# Nanobody mutations at the surface of a bacterial cupin protein

The nanobody covered a patch of loops and short stretches of strand on its target, a bacterial cupin domain-containing protein. A tryptophan, an isoleucine and a proline made one side hydrophobic, while a serine-containing loop offered polar groups on the other.

Target sequence: MDHKNIFANIPKQISSEVLEDLIKTEHFRVERIVSHGHSSAQDYWYDQEQDEWVIILKGSAGLLFEGNDTAVIMNPGDYVNIPAHQKHRVEWTAPHAETVWLAIHY

Starting nanobody: ELQLVESGGGLVQAGGSLTVSCAASGFTLSKYIMHWSRQAPGKERELVATIVTVGVTFYADTVKGRFTISRDNAKNTLYLQMNSLKPEDTAMYYCARKEGYDGNSHYWGQGTQVTVSG

Predicted starting complex, target first:
Amino acid sequence: MDHKNIFANIPKQISSEVLEDLIKTEHFRVERIVSHGHSSAQDYWYDQEQDEWVIILKGSAGLLFEGNDTAVIMNPGDYVNIPAHQKHRVEWTAPHAETVWLAIHY
Amino acid sequence: ELQLVESGGGLVQAGGSLTVSCAASGFTLSKYIMHWSRQAPGKERELVATIVTVGVTFYADTVKGRFTISRDNAKNTLYLQMNSLKPEDTAMYYCARKEGYDGNSHYWGQGTQVTVSG
Repeated sequence: MDHKNIFANIPKQISSEVLEDLIKTEHFRVERIVSHGHSSAQDYWYDQEQDEWVIILKGSAGLLFEGNDTAVIMNPGDYVNIPAHQKHRVEWTAPHAETVWLAIHY
Repeated sequence: ELQLVESGGGLVQAGGSLTVSCAASGFTLSKYIMHWSRQAPGKERELVATIVTVGVTFYADTVKGRFTISRDNAKNTLYLQMNSLKPEDTAMYYCARKEGYDGNSHYWGQGTQVTVSG
């Protein structure tokens, strides 16, 4: 049985977010997301069929939910559970280093 | 019309302090991610400091603890306070507004020269 490290194999330079499914089953999907200063385009809102539990493991991000005026500041160890169809967007991610997210879609 | 105008650059002795500023017009500064970058002769442009929309700040390791980015939303002006200046801080300093989704698109000002004599 192999073990792996979620911080391994992160490219030094990325032009867009890097998304990788770590596990995908009938019941849930575990995804690693790597950002480096990326944010949602103007007027873009995620609206997803599944619930999403997401944690920041490295870096920092601002996550804005529809209906709120101010983004939630996410630092390493911070997590949020986003209900299905709760519109949200990434306002910013740390521009001077990588931000590593772990998302579970269920 | 969108405009970024930097000012406050000049000659300063090593160990000294200087504040540069960037007057923004044509948009509300606090609604955008704003950067200070610098470019020394013969070198690539370096991202120095960032302030995001909610006011959280980030710094390059080379300036951390010495430089402070801030904004005055009433004046629509971005600032960079530079303390404990070193000759290697000599560069053209640019104010920039982050454009779009990816990390590489920016609208740049004309720059202001900072020269640190040592």

Numbering ran sequentially along each chain, without an antibody scheme. Initially, binder Ile33, Val52, Val54 and Val56 covered target Trp92 and Ile73, while binder His35, Leu47, Thr50 and Phe58 surrounded target Pro95. In CDR3, Lys98 and Tyr101 hydrogen-bonded to target Ser39.

All structures and outcomes came from computational prediction, with nothing measured in an assay.

## 1. Phe58Ser

Phe58Ser in CDR2 was predicted to destabilize the starting complex severely. The phenyl ring had rested against target Ser60, Trp92, Ala94, Pro95 and His96. With serine, no reliable binding geometry emerged, probably because a small polar side chain could not replace that broad contact.

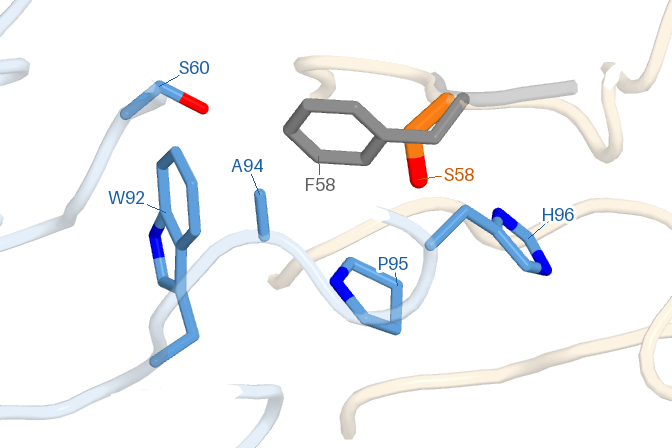
Phe58Ser, with the old side chain in gray, the new in orange, and target Ser60, Trp92, Ala94, Pro95 and His96 in blue. The close-ups each come from a single predicted structure, whose polar contacts are dashed; some don't hold up in repeat predictions, and the text doesn't count them.

## 2. Ile33Phe + Val56Tyr

Ile33Phe + Val56Tyr was expected to reduce affinity. Binder Ile33 had lain against target Trp92, and Val56 against target Ile73. Aromatic rings may have crowded these contacts, but the new placement was uncertain and neither mutation was tested alone.

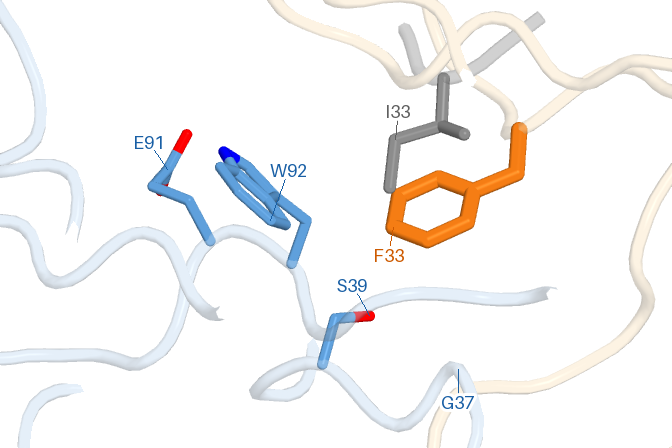
Ile33Phe with target Gly37, Ser39, Glu91 and Trp92.

## 3. Asp102His

The predicted effect of Asp102His in CDR3 was negative. The aspartate had only grazed target Ser15 and His38, yet the variant could not be positioned reliably. Such marginal contacts did not explain the loss.

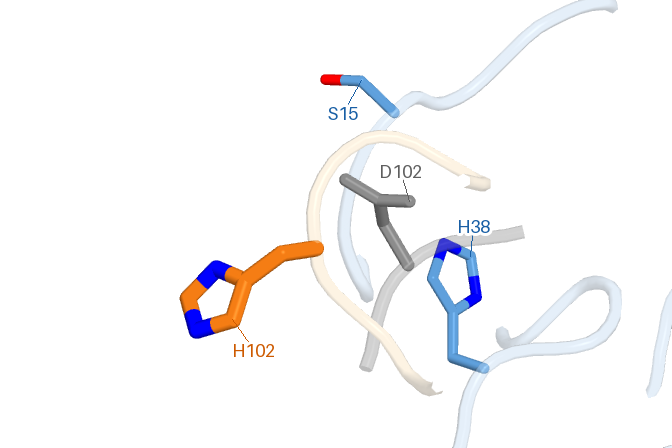
Asp102His overlaid on the earlier design's pose, with target Ser15 and His38.

## 4. Val52Ala + Tyr59Phe

Val52Ala + Tyr59Phe was predicted to be deleterious. In CDR2, Val52 had pressed against target Trp92, whereas Tyr59 had merely brushed target His96. Shortening the valine plausibly removed useful hydrophobic contact, although the paired mutations and an uncertain structure left the cause open.

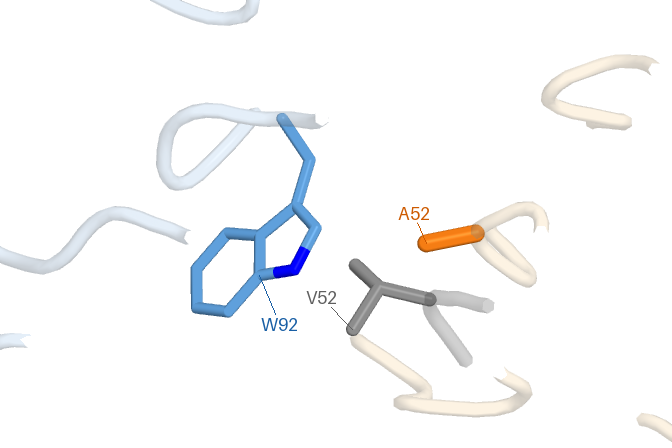
Val52Ala beside target Trp92.

## 5. Thr53Gln

Thr53Gln was expected to enhance affinity, and this design replaced the start as the running best. The CDR2 threonine had scarcely reached target Glu91 and Trp92, but the longer glutamine settled against Glu91.

Elsewhere, binder Tyr101 gained contact with target Glu17 and His38, including a hydrogen bond to the Glu17 backbone. Binder Thr50 lost its hydrogen bond to target His96, and Phe58 lost contact with target Ser60 and His96. The gains apparently outweighed these losses.

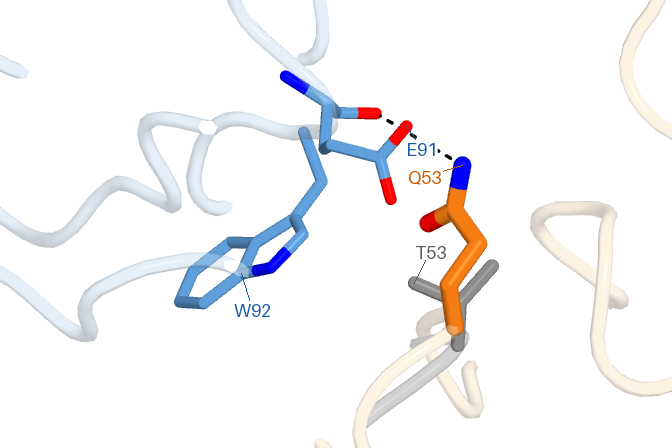
Thr53Gln with target Glu91 and Trp92.

## 6. Val52Ile + Gln53Asn

By the score, Val52Ile + Gln53Asn was far inferior to the running best. The replaced residues had contacted target Trp92 and Glu91, respectively, and the variant had no dependable orientation. Isoleucine may have crowded the tryptophan, or the shorter asparagine may have fallen short of the glutamate.

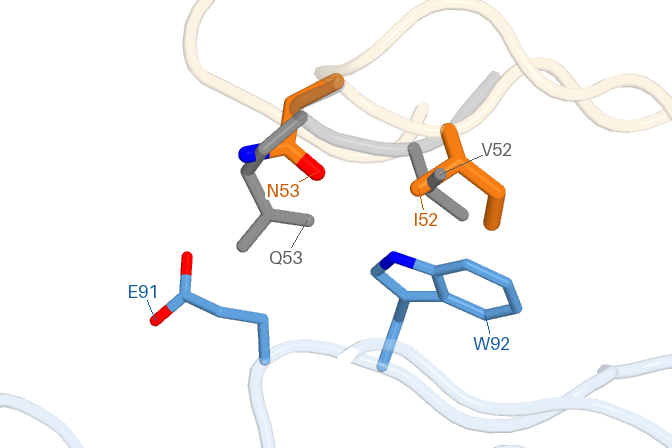
Val52Ile + Gln53Asn with target Glu91 and Trp92.

## 7. Tyr59Phe + Gly103Lys

Tyr59Phe + Gly103Lys was predicted to stabilize the complex, and both mutations were carried forward. Binder Gly103 had made no lasting contact, whereas lysine lay along target His36 and Gly37 and hydrogen-bonded to the backbone of target Ile14. Binder position 59 still only skimmed target His96. The contacts thus pointed to the lysine, though its contribution was not isolated.

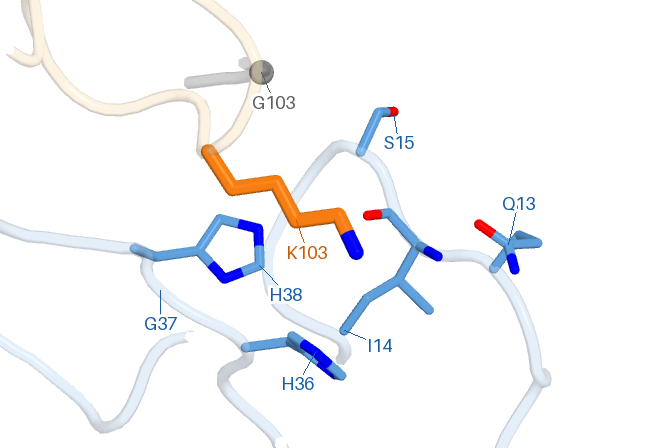
Gly103Lys, with the old binder overlaid on the new pose, near target Ile14, His36 and Gly37.

## 8. Val54Gln

Val54Gln had a negative predicted effect. The glutamine formed a hydrogen bond to target Trp92 but gave up the valine's contact with target Ile73, which binder Val56 also lost. The polar bond seemingly could not compensate for uncovering a hydrophobic side chain.

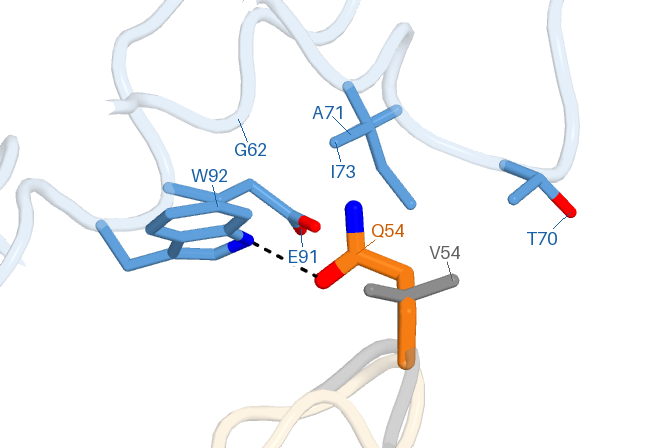
Val54Gln among target Thr70, Ala71, Ile73 and Trp92.

## 9. Asp102Glu + Lys103Pro

Asp102Glu + Lys103Pro was predicted to be beneficial and became part of the running best. Proline gave up the lysine's contacts with target Ile14 and His36 and sat against Gly37 and His38. Glutamate, like aspartate, hardly reached target Ser15. Binder Tyr101 regained a backbone-to-backbone hydrogen bond with target Ser39, seen in the starting design. Proline's restricted backbone may have helped align CDR3, though the glutamate could also have contributed.

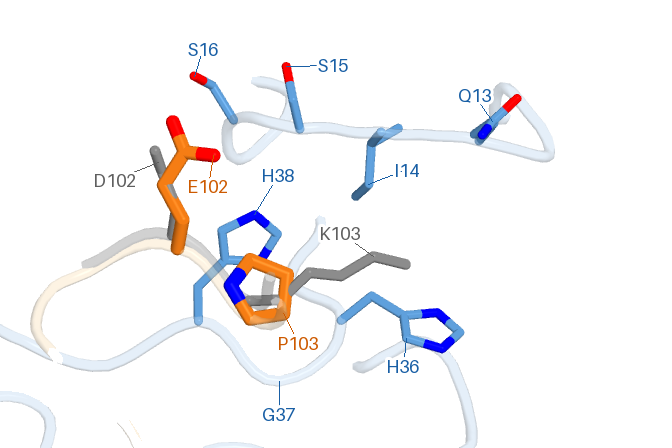
Asp102Glu + Lys103Pro with target Ile14, Ser15, His36, Gly37 and His38.

## 10. Thr50Arg + Glu102Phe

Thr50Arg + Glu102Phe was expected to reduce affinity sharply. Binder Thr50 had nestled against target Pro95, while Glu102 had been peripheral, near target Ser15. A long, charged arginine may have fitted poorly beside the proline, but no trustworthy structure emerged to separate the two effects.

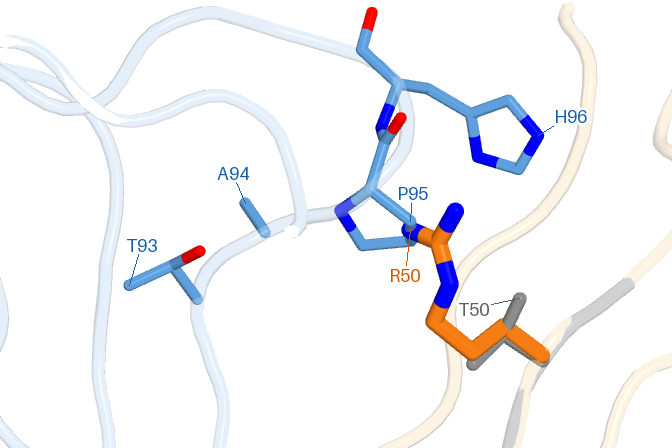
Thr50Arg overlaid on the earlier design's pose, with target Thr93, Ala94, Pro95 and His96.

## 11. Tyr32Ser + Pro103Thr

Tyr32Ser + Pro103Thr was predicted to destabilize the complex. In CDR1, serine lost the tyrosine's contact with target Gln42, while the CDR3 threonine kept the proline's contacts with target Gly37 and His38. Binder Lys98 gained contact with His38, but both it and Tyr101 lost their hydrogen bonds to target Ser39. Either the missing aromatic ring or a looser CDR3 could have been responsible.

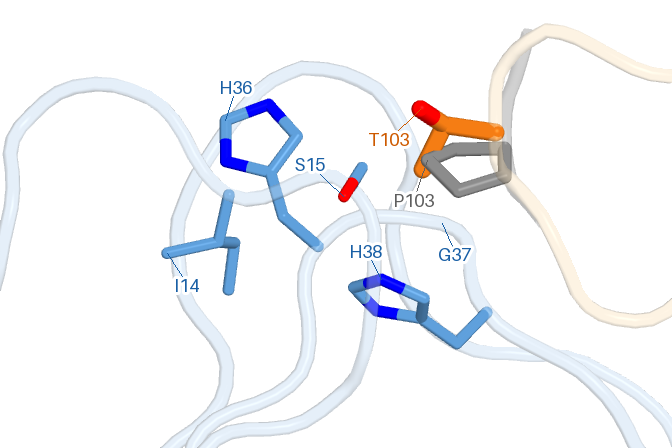
Pro103Thr with target His36, Gly37 and His38.

## 12. Val52Leu + Gly100Val

The predicted effect of Val52Leu + Gly100Val was strongly negative. Binder Val52 had adjoined target Trp92, and Gly100 had lightly touched target Ser39, Ser40 and Ala41. The variant's binding mode was unresolved. Added bulk at either site, or the loss of glycine's backbone freedom, may have spoiled the fit.

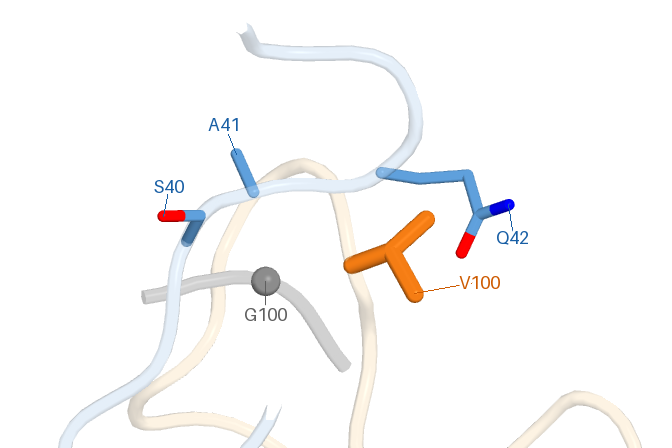
Gly100Val overlaid on the earlier design's pose, with target Ser40, Ala41 and Gln42.

## 13. Ser105Asp

Ser105Asp was predicted to be neutral and was not retained. Neither side chain engaged the target consistently, which probably explained why the added charge in CDR3 mattered little.

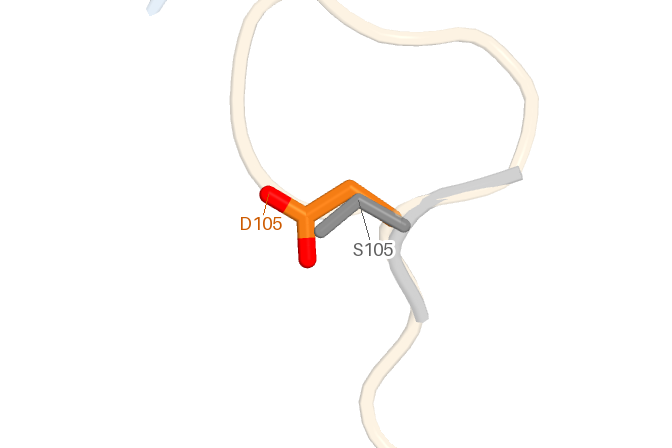
Ser105Asp, with no target residue close enough to draw.

## 14. Phe59Tyr + Glu102Leu

Phe59Tyr + Glu102Leu was about level by the score, so the running best stood. Either ring at binder position 59 only brushed target His96. Leucine added faint contacts with target Ser16 and His38 to the glutamate's slight touch on Ser15, suggesting that both positions remained peripheral.

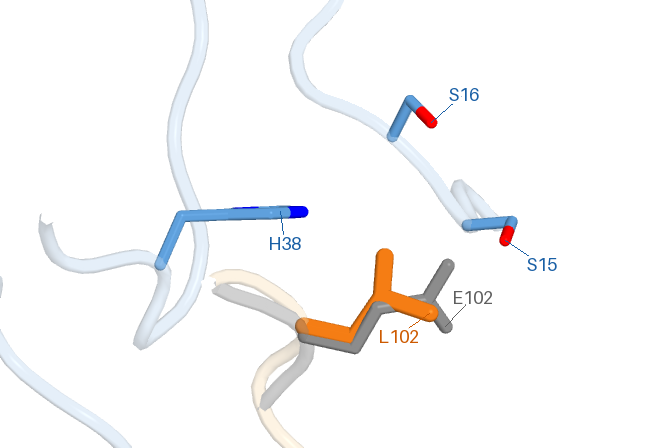
Glu102Leu with target Ser15, Ser16 and His38.

## 15. Lys98Ser

Lys98Ser was predicted to be highly deleterious. The lysine had hydrogen-bonded to target Ser39, whereas the short serine made no persistent contact. Although the backbone of binder Gly100 picked up a bond to Ser39, Tyr101 lost its packing and hydrogen bonds with target Glu17. The lysine therefore appeared to organize CDR3 as well as engage the target.

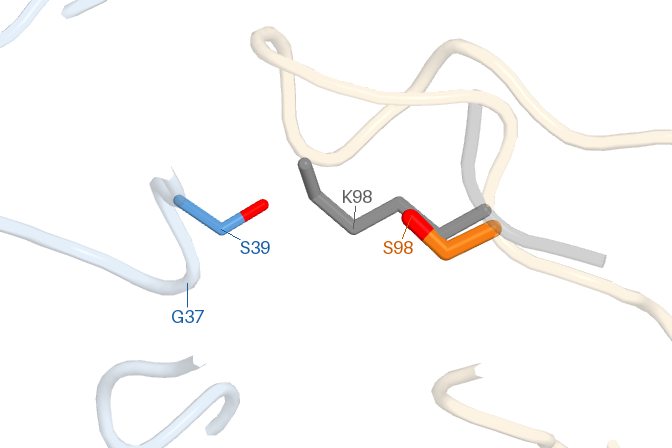
Lys98Ser with target Gly37 and Ser39.

## 16. Ser30Arg

Ser30Arg was expected to leave affinity essentially unchanged and was not kept. Neither residue at this CDR1 position held on to the target. Binder Tyr32 lost contact with target Gln42, suggesting that this contact contributed little.

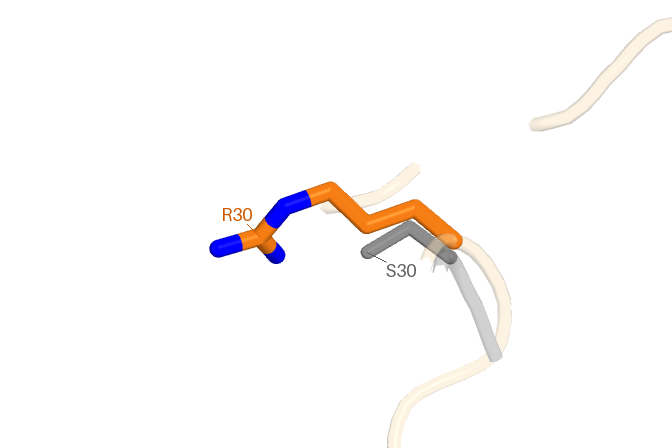
Ser30Arg, with no target residue near enough to show.

## The best design and what the target favored

The overall best design carried Thr53Gln + Tyr59Phe + Asp102Glu + Gly103Pro. It was far superior to the start by the score, and its interface was predicted with confidence.

Final nanobody: ELQLVESGGGLVQAGGSLTVSCAASGFTLSKYIMHWSRQAPGKERELVATIVQVGVTFFADTVKGRFTISRDNAKNTLYLQMNSLKPEDTAMYYCARKEGYEPNSHYWGQGTQVTVSG

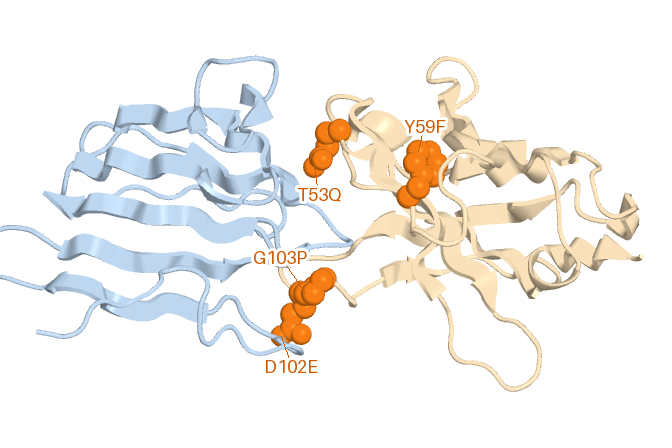
The final complex, with the target in pale blue, the binder in pale orange and the side chains that differ from the start as orange spheres.

Over target Ile73, Trp92 and Pro95, the predictions favored a close hydrophobic fit: an aromatic ring at binder position 58, aliphatic Ile33, Leu47, Val52, Val54 and Val56, and compact Thr50. Beside this patch, they favored a glutamine at binder position 53, long enough to reach target Glu91 and hydrogen-bond to its backbone.

On the polar side, they favored a CDR3 in which Lys98 bonded to target Ser39, Tyr101 bridged target Glu17 and Ser39, and Pro103 lay against target Gly37 and His38.

The clearest changes to avoid were serine at binder position 58 or 98, followed by glutamine at 54 and histidine at 102. Designs that replaced Val52 or enlarged positions 33, 50, 56 or 100 also fared worse, although each carried a second mutation. Binder positions 30 and 105, which lacked steady contacts, accepted a charge with no predicted benefit.